The starting design was an antibody Fv whose VH and VL domains sat together on a helix and the following loop of a bacterial protein of the low molecular weight phosphatase family. All structures and binding outcomes described here were computed, and none was measured. Residues are numbered sequentially along each chain, rather than by an antibody convention.

The target sequence was: MKIAFISTKNAVRSIMAEAVAKKISRLALLTPEIYSAGVEPAQEVWEEVIALLKEKGYPAENLRPKGVDSIPYDQVDVLITLSPEARDRCPYSEGHMRREHWVLEEPSSMKREELSRLLEQIENLVRNLFKIS

The starting Fv was: VH: QVQLQESGPGLVKPSETLSLTCTVSGGSLSDYSLTWIRQPPGKGLEWIGYILPGIGAKYNPSLKSRVTISVDTSKSQFSLKLSSVTAADTAVYYCATLSYTQYTTRGGLYVWGHGTTVTVSS VL: DIQMTQSPSSVSASVGDRVTITCRASQGSYSYLAWYQQKPGKAPKLLIYAASTLQSGVPSRFSGSGSGTDFTLTISSLQPEDFATYYCQQAYGGRYTFGQGTKVEIK

Predicted structure:
């Protein structure tokens, strides 16, 4: 099963979702292929996001912003959009068995505490995606 | 390295609730899948369930209606409750862990407690 | 549900013998297959994980092979400390299932 998390910049929201989904699926003995991308990818993942993910014990190595063209977009089974721009700009594909939109605050002025709450929100959404509870 | 120790009553009356605790030392509970496994006398191993702290739990479908696994992070413990027990629930009960960061073994359980025997008898 | 069937249920062998234990999954396990050794009164000890990877500290006479639904544990030259019960275990699909065990006894 291929799952993709798409946001605008692939620097905060979809990066967090990728890292959380990788850890949770491994601990739950699930084997999805996890991807993330941006419709307008940034140059770098936020340093504060990397630091927060490491502090919380999530995988943070090799997380980089990338465009939709760098992932197997048309072969993704589950597409999750994390920003209004991603929701509006991601084309429908016949391969997408499930498509969802998660309403998440844009991080443009978030400080560490707000990023931590965003991560917690994403943890809850990912847990529900894997039906853990 | 993480170490595990089971504790709880060795004798439980039929129809009552079996309650066990596993004490975890040498690691943060949030880095582990925290697992319960049992072994009836002279028989094989049976998976009961696991919990991902702060995330959720998964149970053996054959036991799901009677089992609850919980975590107490302040005490570095996780617990098993099995309701409405019968003689068939007599077994050695083990706790075990799977680490994401150090022991990603595709479900291979490296760290086990010593086991505690629970007998269900009137 | 995936079921695990081990064979044989027991084997009587001498020190130095080659012992082979097989494990069949009812569905593919995708290398989510482990082997354990258990001695009386002790917790199981992980020998092999990911079907063929030897756990640290386990002697090289132990080896695992197989893929898909059929898996094998081999002890190339049985030692006195190897008399025990052996279990296979799968974990694919987010559930653990153990085989019923194989007892290795001294002849």

On the helix, VH Asp31 formed a salt bridge with target Lys23, while VH Tyr100 lay against target Lys23, Arg26 and Leu27 and reached Pro59 in a nearby loop. In CDR-H2, VH Tyr50 hydrogen-bonded to the backbone of target Ala28, VH Leu52 covered target Leu27 and Ala28, and VH Ile55 met target Ile24, Arg127 and Ile132. The loop after the helix faced VL. There, VL Ala91 and Tyr96 flanked target Leu29, VL Gly94 made a backbone-to-backbone hydrogen bond with it, and VL Tyr32 and Tyr92 rested on target Thr31.

The first trial changed VL tyrosine 96 to phenylalanine, and predicted binding was essentially unchanged. The ring still lay against target Leu29 without its hydroxyl, and VH Leu98 gained contact with the same residue. However, the hydrogen bonds from VH Tyr50 to target Ala28 and from VL Gly94 to target Leu29 disappeared. These shifts may have offset one another, and the starting design was retained.

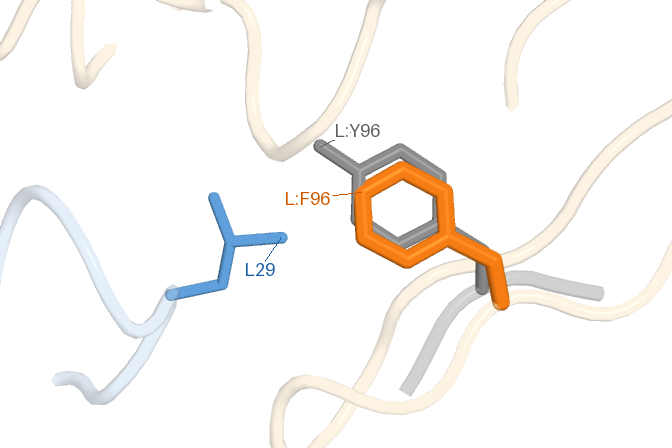
VL tyrosine 96 to phenylalanine beside target Leu29, with the old side chain in gray, the new one in orange and the target in blue. These views use one predicted model apiece and draw its polar contacts as dashes; the discussion ignores those that don't recur across predictions.

The second trial combined VH leucine 52 to glutamate with VL glycine 94 to alanine. Predicted binding was far weaker. The leucine had covered target Leu27 and Ala28, and the glycine had bonded to the backbone of target Leu29. The variant could not be placed reliably on the target, so its new contacts were unknown, and this trial alone could not apportion the loss.

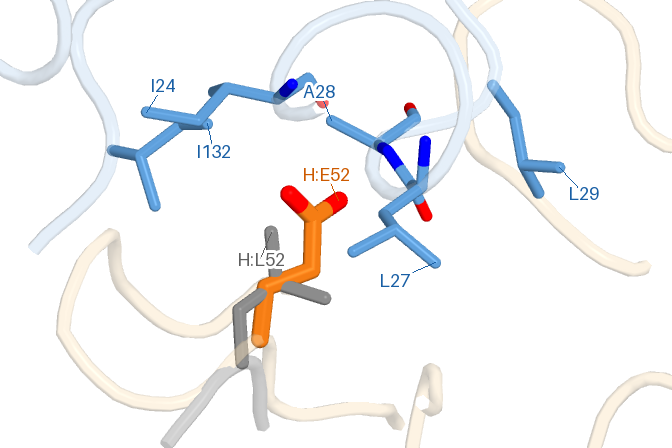
VH leucine 52 to glutamate, overlaid on the earlier pose, with target Ile24, Leu27, Ala28, Leu29 and Ile132.

In the third trial, VH leucine 52 to glutamate was made by itself, and predicted affinity again decreased sharply. No dependable pose emerged, but target Leu27 and Ala28 offer nonpolar side chains that would poorly compensate a carboxylate for the water it sheds. This mutation was thus sufficient for a large loss, which left the effect of alanine at VL 94 unresolved.

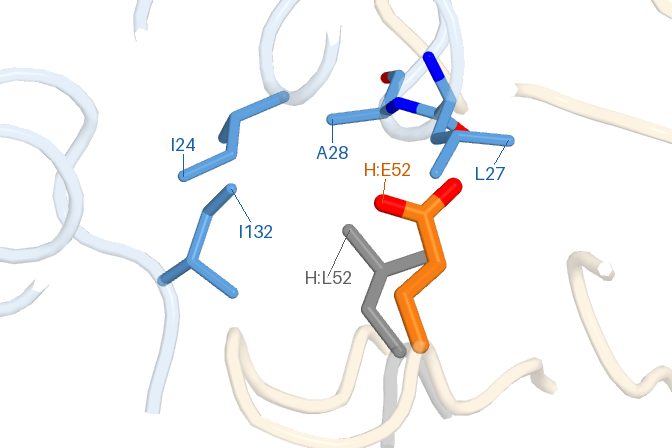
VH leucine 52 to glutamate, superposed on the earlier pose near target Ile24, Leu27, Ala28 and Ile132.

Changing VH aspartate 31 to proline, in the fourth trial, was predicted to impair binding severely. Proline cannot replace the salt bridge to target Lys23, and its ring also restricts the backbone. Either effect could have mattered, since the model gave no trustworthy arrangement of the complex.

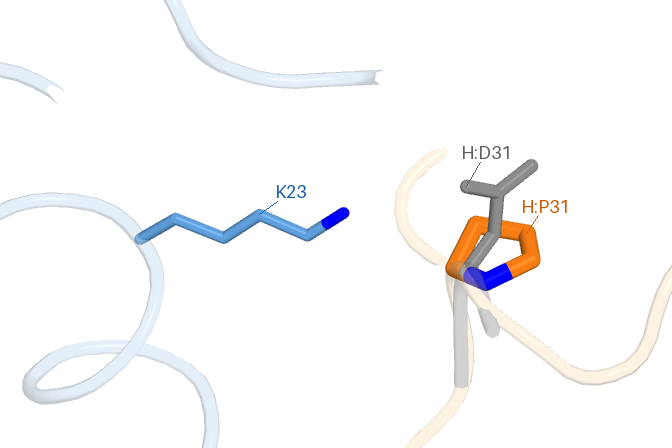
VH aspartate 31 to proline, laid onto the earlier pose beside target Lys23.

The fifth trial changed VH aspartate 31 to isoleucine and was also far inferior by the score, with an uncertain pose. Isoleucine lacks the backbone constraint of proline but likewise has no charge. The simplest reading of both trials was that the pairing with target Lys23 helped to anchor the Fv.

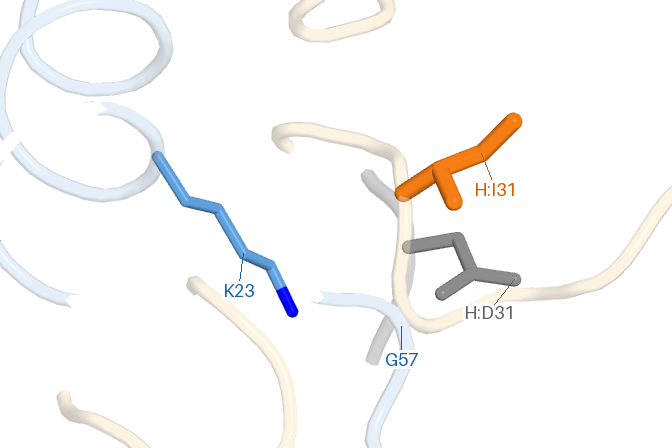
VH aspartate 31 to isoleucine, with target Lys23 and Gly57.

The sixth trial paired VH tyrosine 100 to leucine with VL alanine 91 to leucine, and the pair was predicted to diminish binding. The tyrosine had spread across target Lys23, Arg26, Leu27 and Pro59, while the alanine sat against target Leu29. Loss of the flat ring or crowding by the larger VL residue might have been responsible, but without a reliable pose or single mutants neither could be singled out.

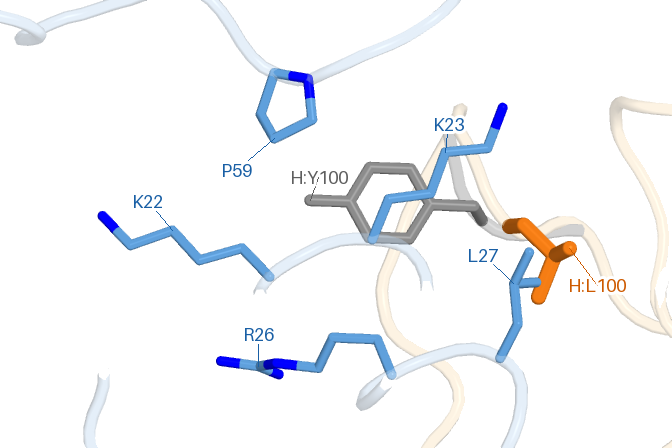
VH tyrosine 100 to leucine, overlaid on the earlier pose among target Lys22, Lys23, Arg26, Leu27 and Pro59.

With VH serine 30 to glycine and VH leucine 98 to proline, the seventh trial gave weaker predicted binding. The serine had only grazed target Lys23, and the leucine had lain at the margin of target Arg26, Leu27 and Leu29. Such faint contacts did not explain the result, and the variant's placement was unresolved. Glycine loosens a backbone and proline constrains it, so altered loop shapes were one possibility.

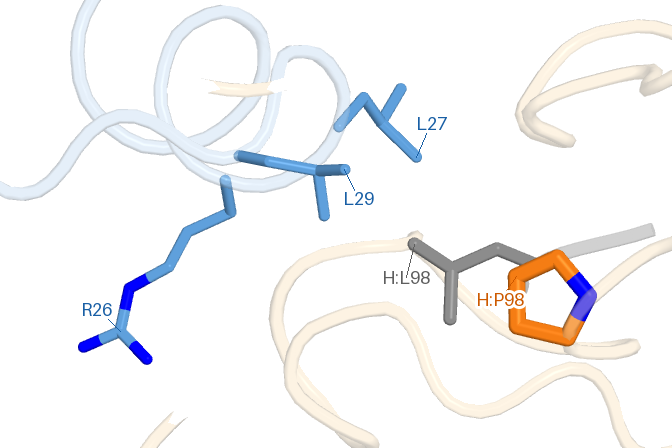
VH leucine 98 to proline, superposed on the earlier pose with target Arg26, Leu27 and Leu29.

The eighth trial changed VH leucine 52 to phenylalanine, and predicted affinity fell steeply. Again no credible pose was obtained. Because phenylalanine is nonpolar, charge could not account for both substitutions at this position. The surface over target Leu27 and Ala28 probably required the size and shape of leucine as well as its hydrophobicity.

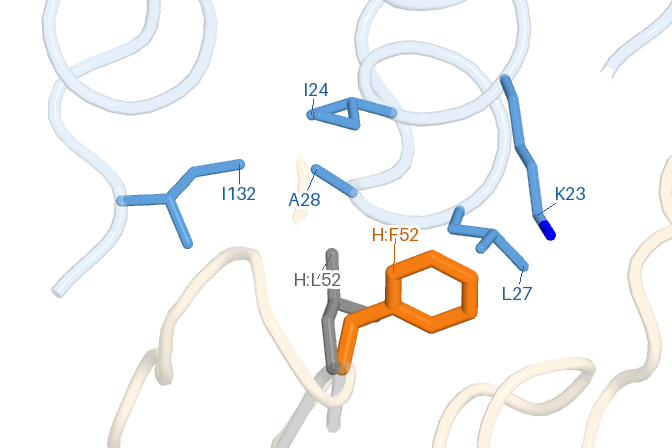
VH leucine 52 to phenylalanine, laid onto the earlier pose near target Lys23, Ile24, Leu27, Ala28 and Ile132.

In the ninth trial, VH serine 33 to asparagine was predicted to boost binding greatly. The serine had scarcely reached target Leu27, whereas the longer asparagine hydrogen-bonded to that residue's backbone. Carbonyls near the end of a helix often lack partners within it, which may explain why an amide suited this spot. This variant became the best design so far.

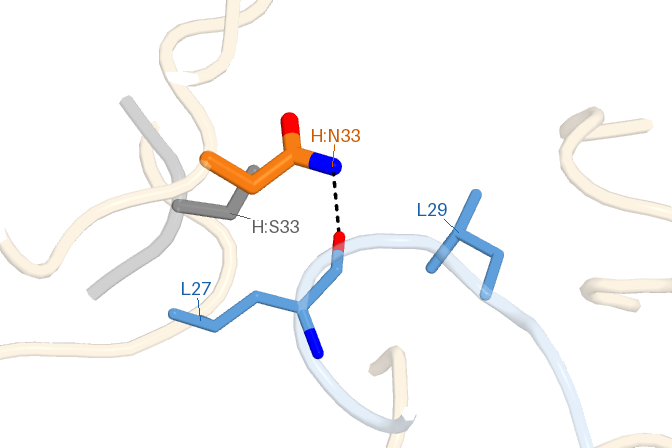
VH serine 33 to asparagine, with target Leu27 and Leu29.

The tenth trial added VH leucine 98 to phenylalanine and VH tyrosine 100 to phenylalanine, and predicted affinity increased. In the parent design, VH Leu98 contacted target Leu27, and VH Tyr100 no longer held any consistent contact. Afterwards, VH Phe98 spanned target Leu27 and Leu29, and VH Phe100 lay against target Lys23, Arg26, Leu27, Gly57 and Pro59. Aromatic rings can cover both leucines and the aliphatic stems of basic residues, so broader nonpolar packing was a plausible cause. Both mutations were carried forward, though their separate contributions were unknown.

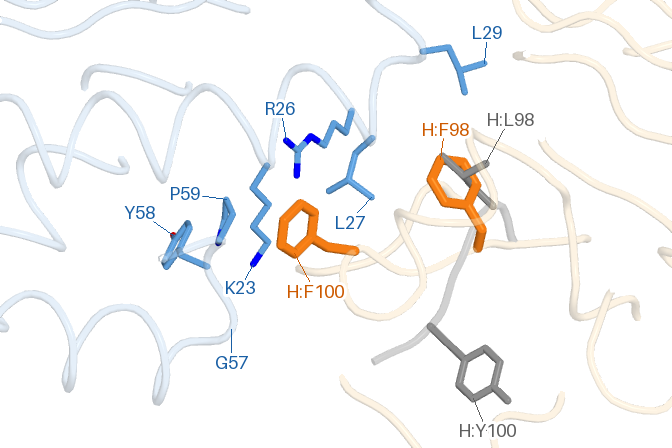
VH leucine 98 and tyrosine 100 to phenylalanine, with the old binder laid onto the new pose near target Lys23, Arg26, Leu27, Leu29 and Pro59.

The eleventh trial made VH isoleucine 55 to serine together with VH phenylalanine 100 to tryptophan. The result was far inferior by the score to the best design so far. Serine kept a backbone hydrogen bond to target Ile132 but gave up the isoleucine's packing against target Ile24, Arg127, Phe130, Lys131 and Ile132. Tryptophan preserved the phenylalanine's contacts apart from target Gly57. The lost packing at VH 55 seemed the likelier cause, although the bulkier ring could not be excluded.

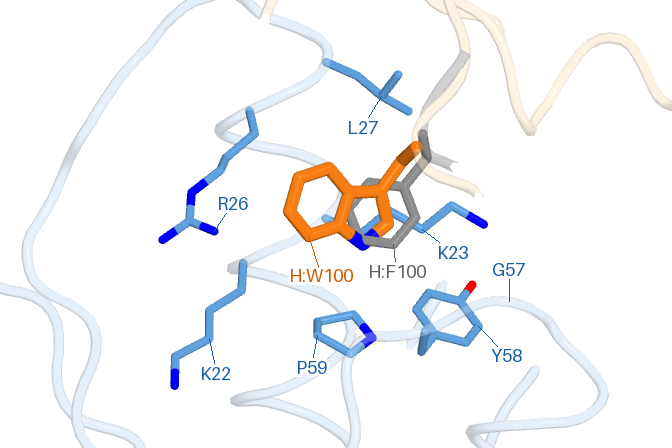
VH phenylalanine 100 to tryptophan among target Lys22, Lys23, Arg26, Leu27, Gly57 and Pro59.

In the twelfth trial, VH tyrosine 32 to asparagine and VH glycine 107 to leucine were together predicted to improve binding. VH position 32 only brushed target Leu27, both before and after. At VH 107, a glycine at the fringe of target Leu29 gave way to a side chain resting on target Arg26. Meanwhile, VH Ile55 lost its contact with target Phe130 and its backbone bond to target Ile132. The added packing may have outweighed these losses, but neither mutation was tested alone. Both were kept in the new best design so far.

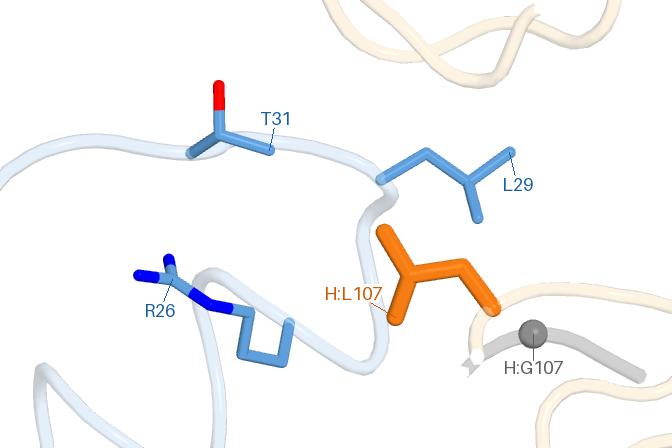
VH glycine 107 to leucine, with target Arg26, Leu29 and Thr31.

The thirteenth trial introduced VL tyrosine 92 to leucine and VL arginine 95 to proline, and predicted binding was weaker. The tyrosine had lightly touched target Leu29 and Thr31, whereas the leucine settled against target Leu30. The proline lost the arginine's marginal contact with target Leu29. New hydrogen bonds linked VH Ala57 to target Ser133, and VH Thr101 and Thr104 to target Arg26. However, VH Tyr50 lost its hold on target Ala28 and Leu29, and VH Leu52 left target Ala28. The Fv appeared to have shifted, trading central contacts for less useful ones, and the mutations were dropped.

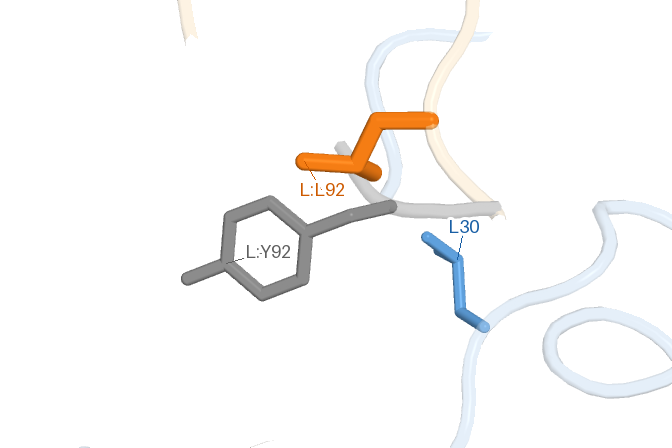
VL tyrosine 92 to leucine beside target Leu30, with the old binder laid onto the new pose.

The fourteenth trial changed VL alanine 91 to valine and left predicted affinity about level. The alanine had been barely within reach of target Leu29 and Thr31, while valine made fuller contact with Leu29. The extra bulk seemed to be tolerated without clear benefit, and the alanine was retained.

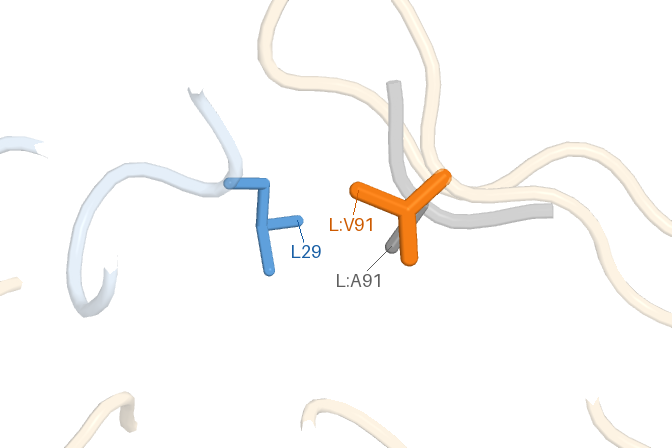
VL alanine 91 to valine next to target Leu29.

The best design overall came from the twelfth trial. It carried Asn32, Asn33, Phe98, Phe100 and Leu107 in VH, with VL unchanged. Its predicted binding was far stronger than that of the starting design, and its interface was modelled with confidence. In that model, VH Tyr103 also lay against target Lys22 and Arg26 and hydrogen-bonded to Arg26 and the backbone of target Pro32.

The final sequence was: VH: QVQLQESGPGLVKPSETLSLTCTVSGGSLSDNNLTWIRQPPGKGLEWIGYILPGIGAKYNPSLKSRVTISVDTSKSQFSLKLSSVTAADTAVYYCATFSFTQYTTRLGLYVWGHGTTVTVSS VL: DIQMTQSPSSVSASVGDRVTITCRASQGSYSYLAWYQQKPGKAPKLLIYAASTLQSGVPSRFSGSGSGTDFTLTISSLQPEDFATYYCQQAYGGRYTFGQGTKVEIK

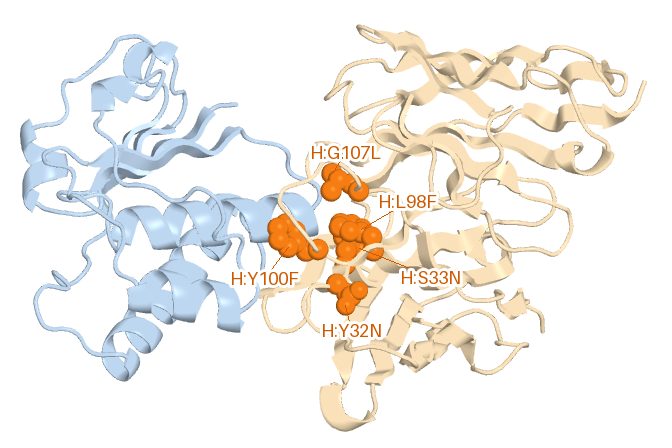
The whole final complex, with the target in pale blue, the Fv in pale orange and the side chains that differ from the start as orange spheres.

Taken together, the predictions favored a binder that covered target Leu27, Ala28 and Leu29 with well-fitted nonpolar side chains while satisfying the adjacent backbone. The clearest single-position preferences were aspartate at VH 31 opposite target Lys23, asparagine at VH 33 for the backbone of target Leu27, and leucine at VH 52. With less certainty, the predictions favored phenylalanines at VH 98 and 100 over the helix end, leucine at VH 107 against target Arg26, and isoleucine at VH 55 against target Ile24 and Ile132. VH Tyr50 and VL Gly94 supplied further bonds to the target backbone, while VL 91 and 96 tolerated conservative changes around target Leu29. The predictions argued against removing the charge at VH 31 or placing an acid or an aromatic ring at VH 52. More tentatively, they discouraged shrinking VH 55, introducing prolines into these binding loops, and gaining peripheral contacts at the expense of those on target Ala28 and Leu29.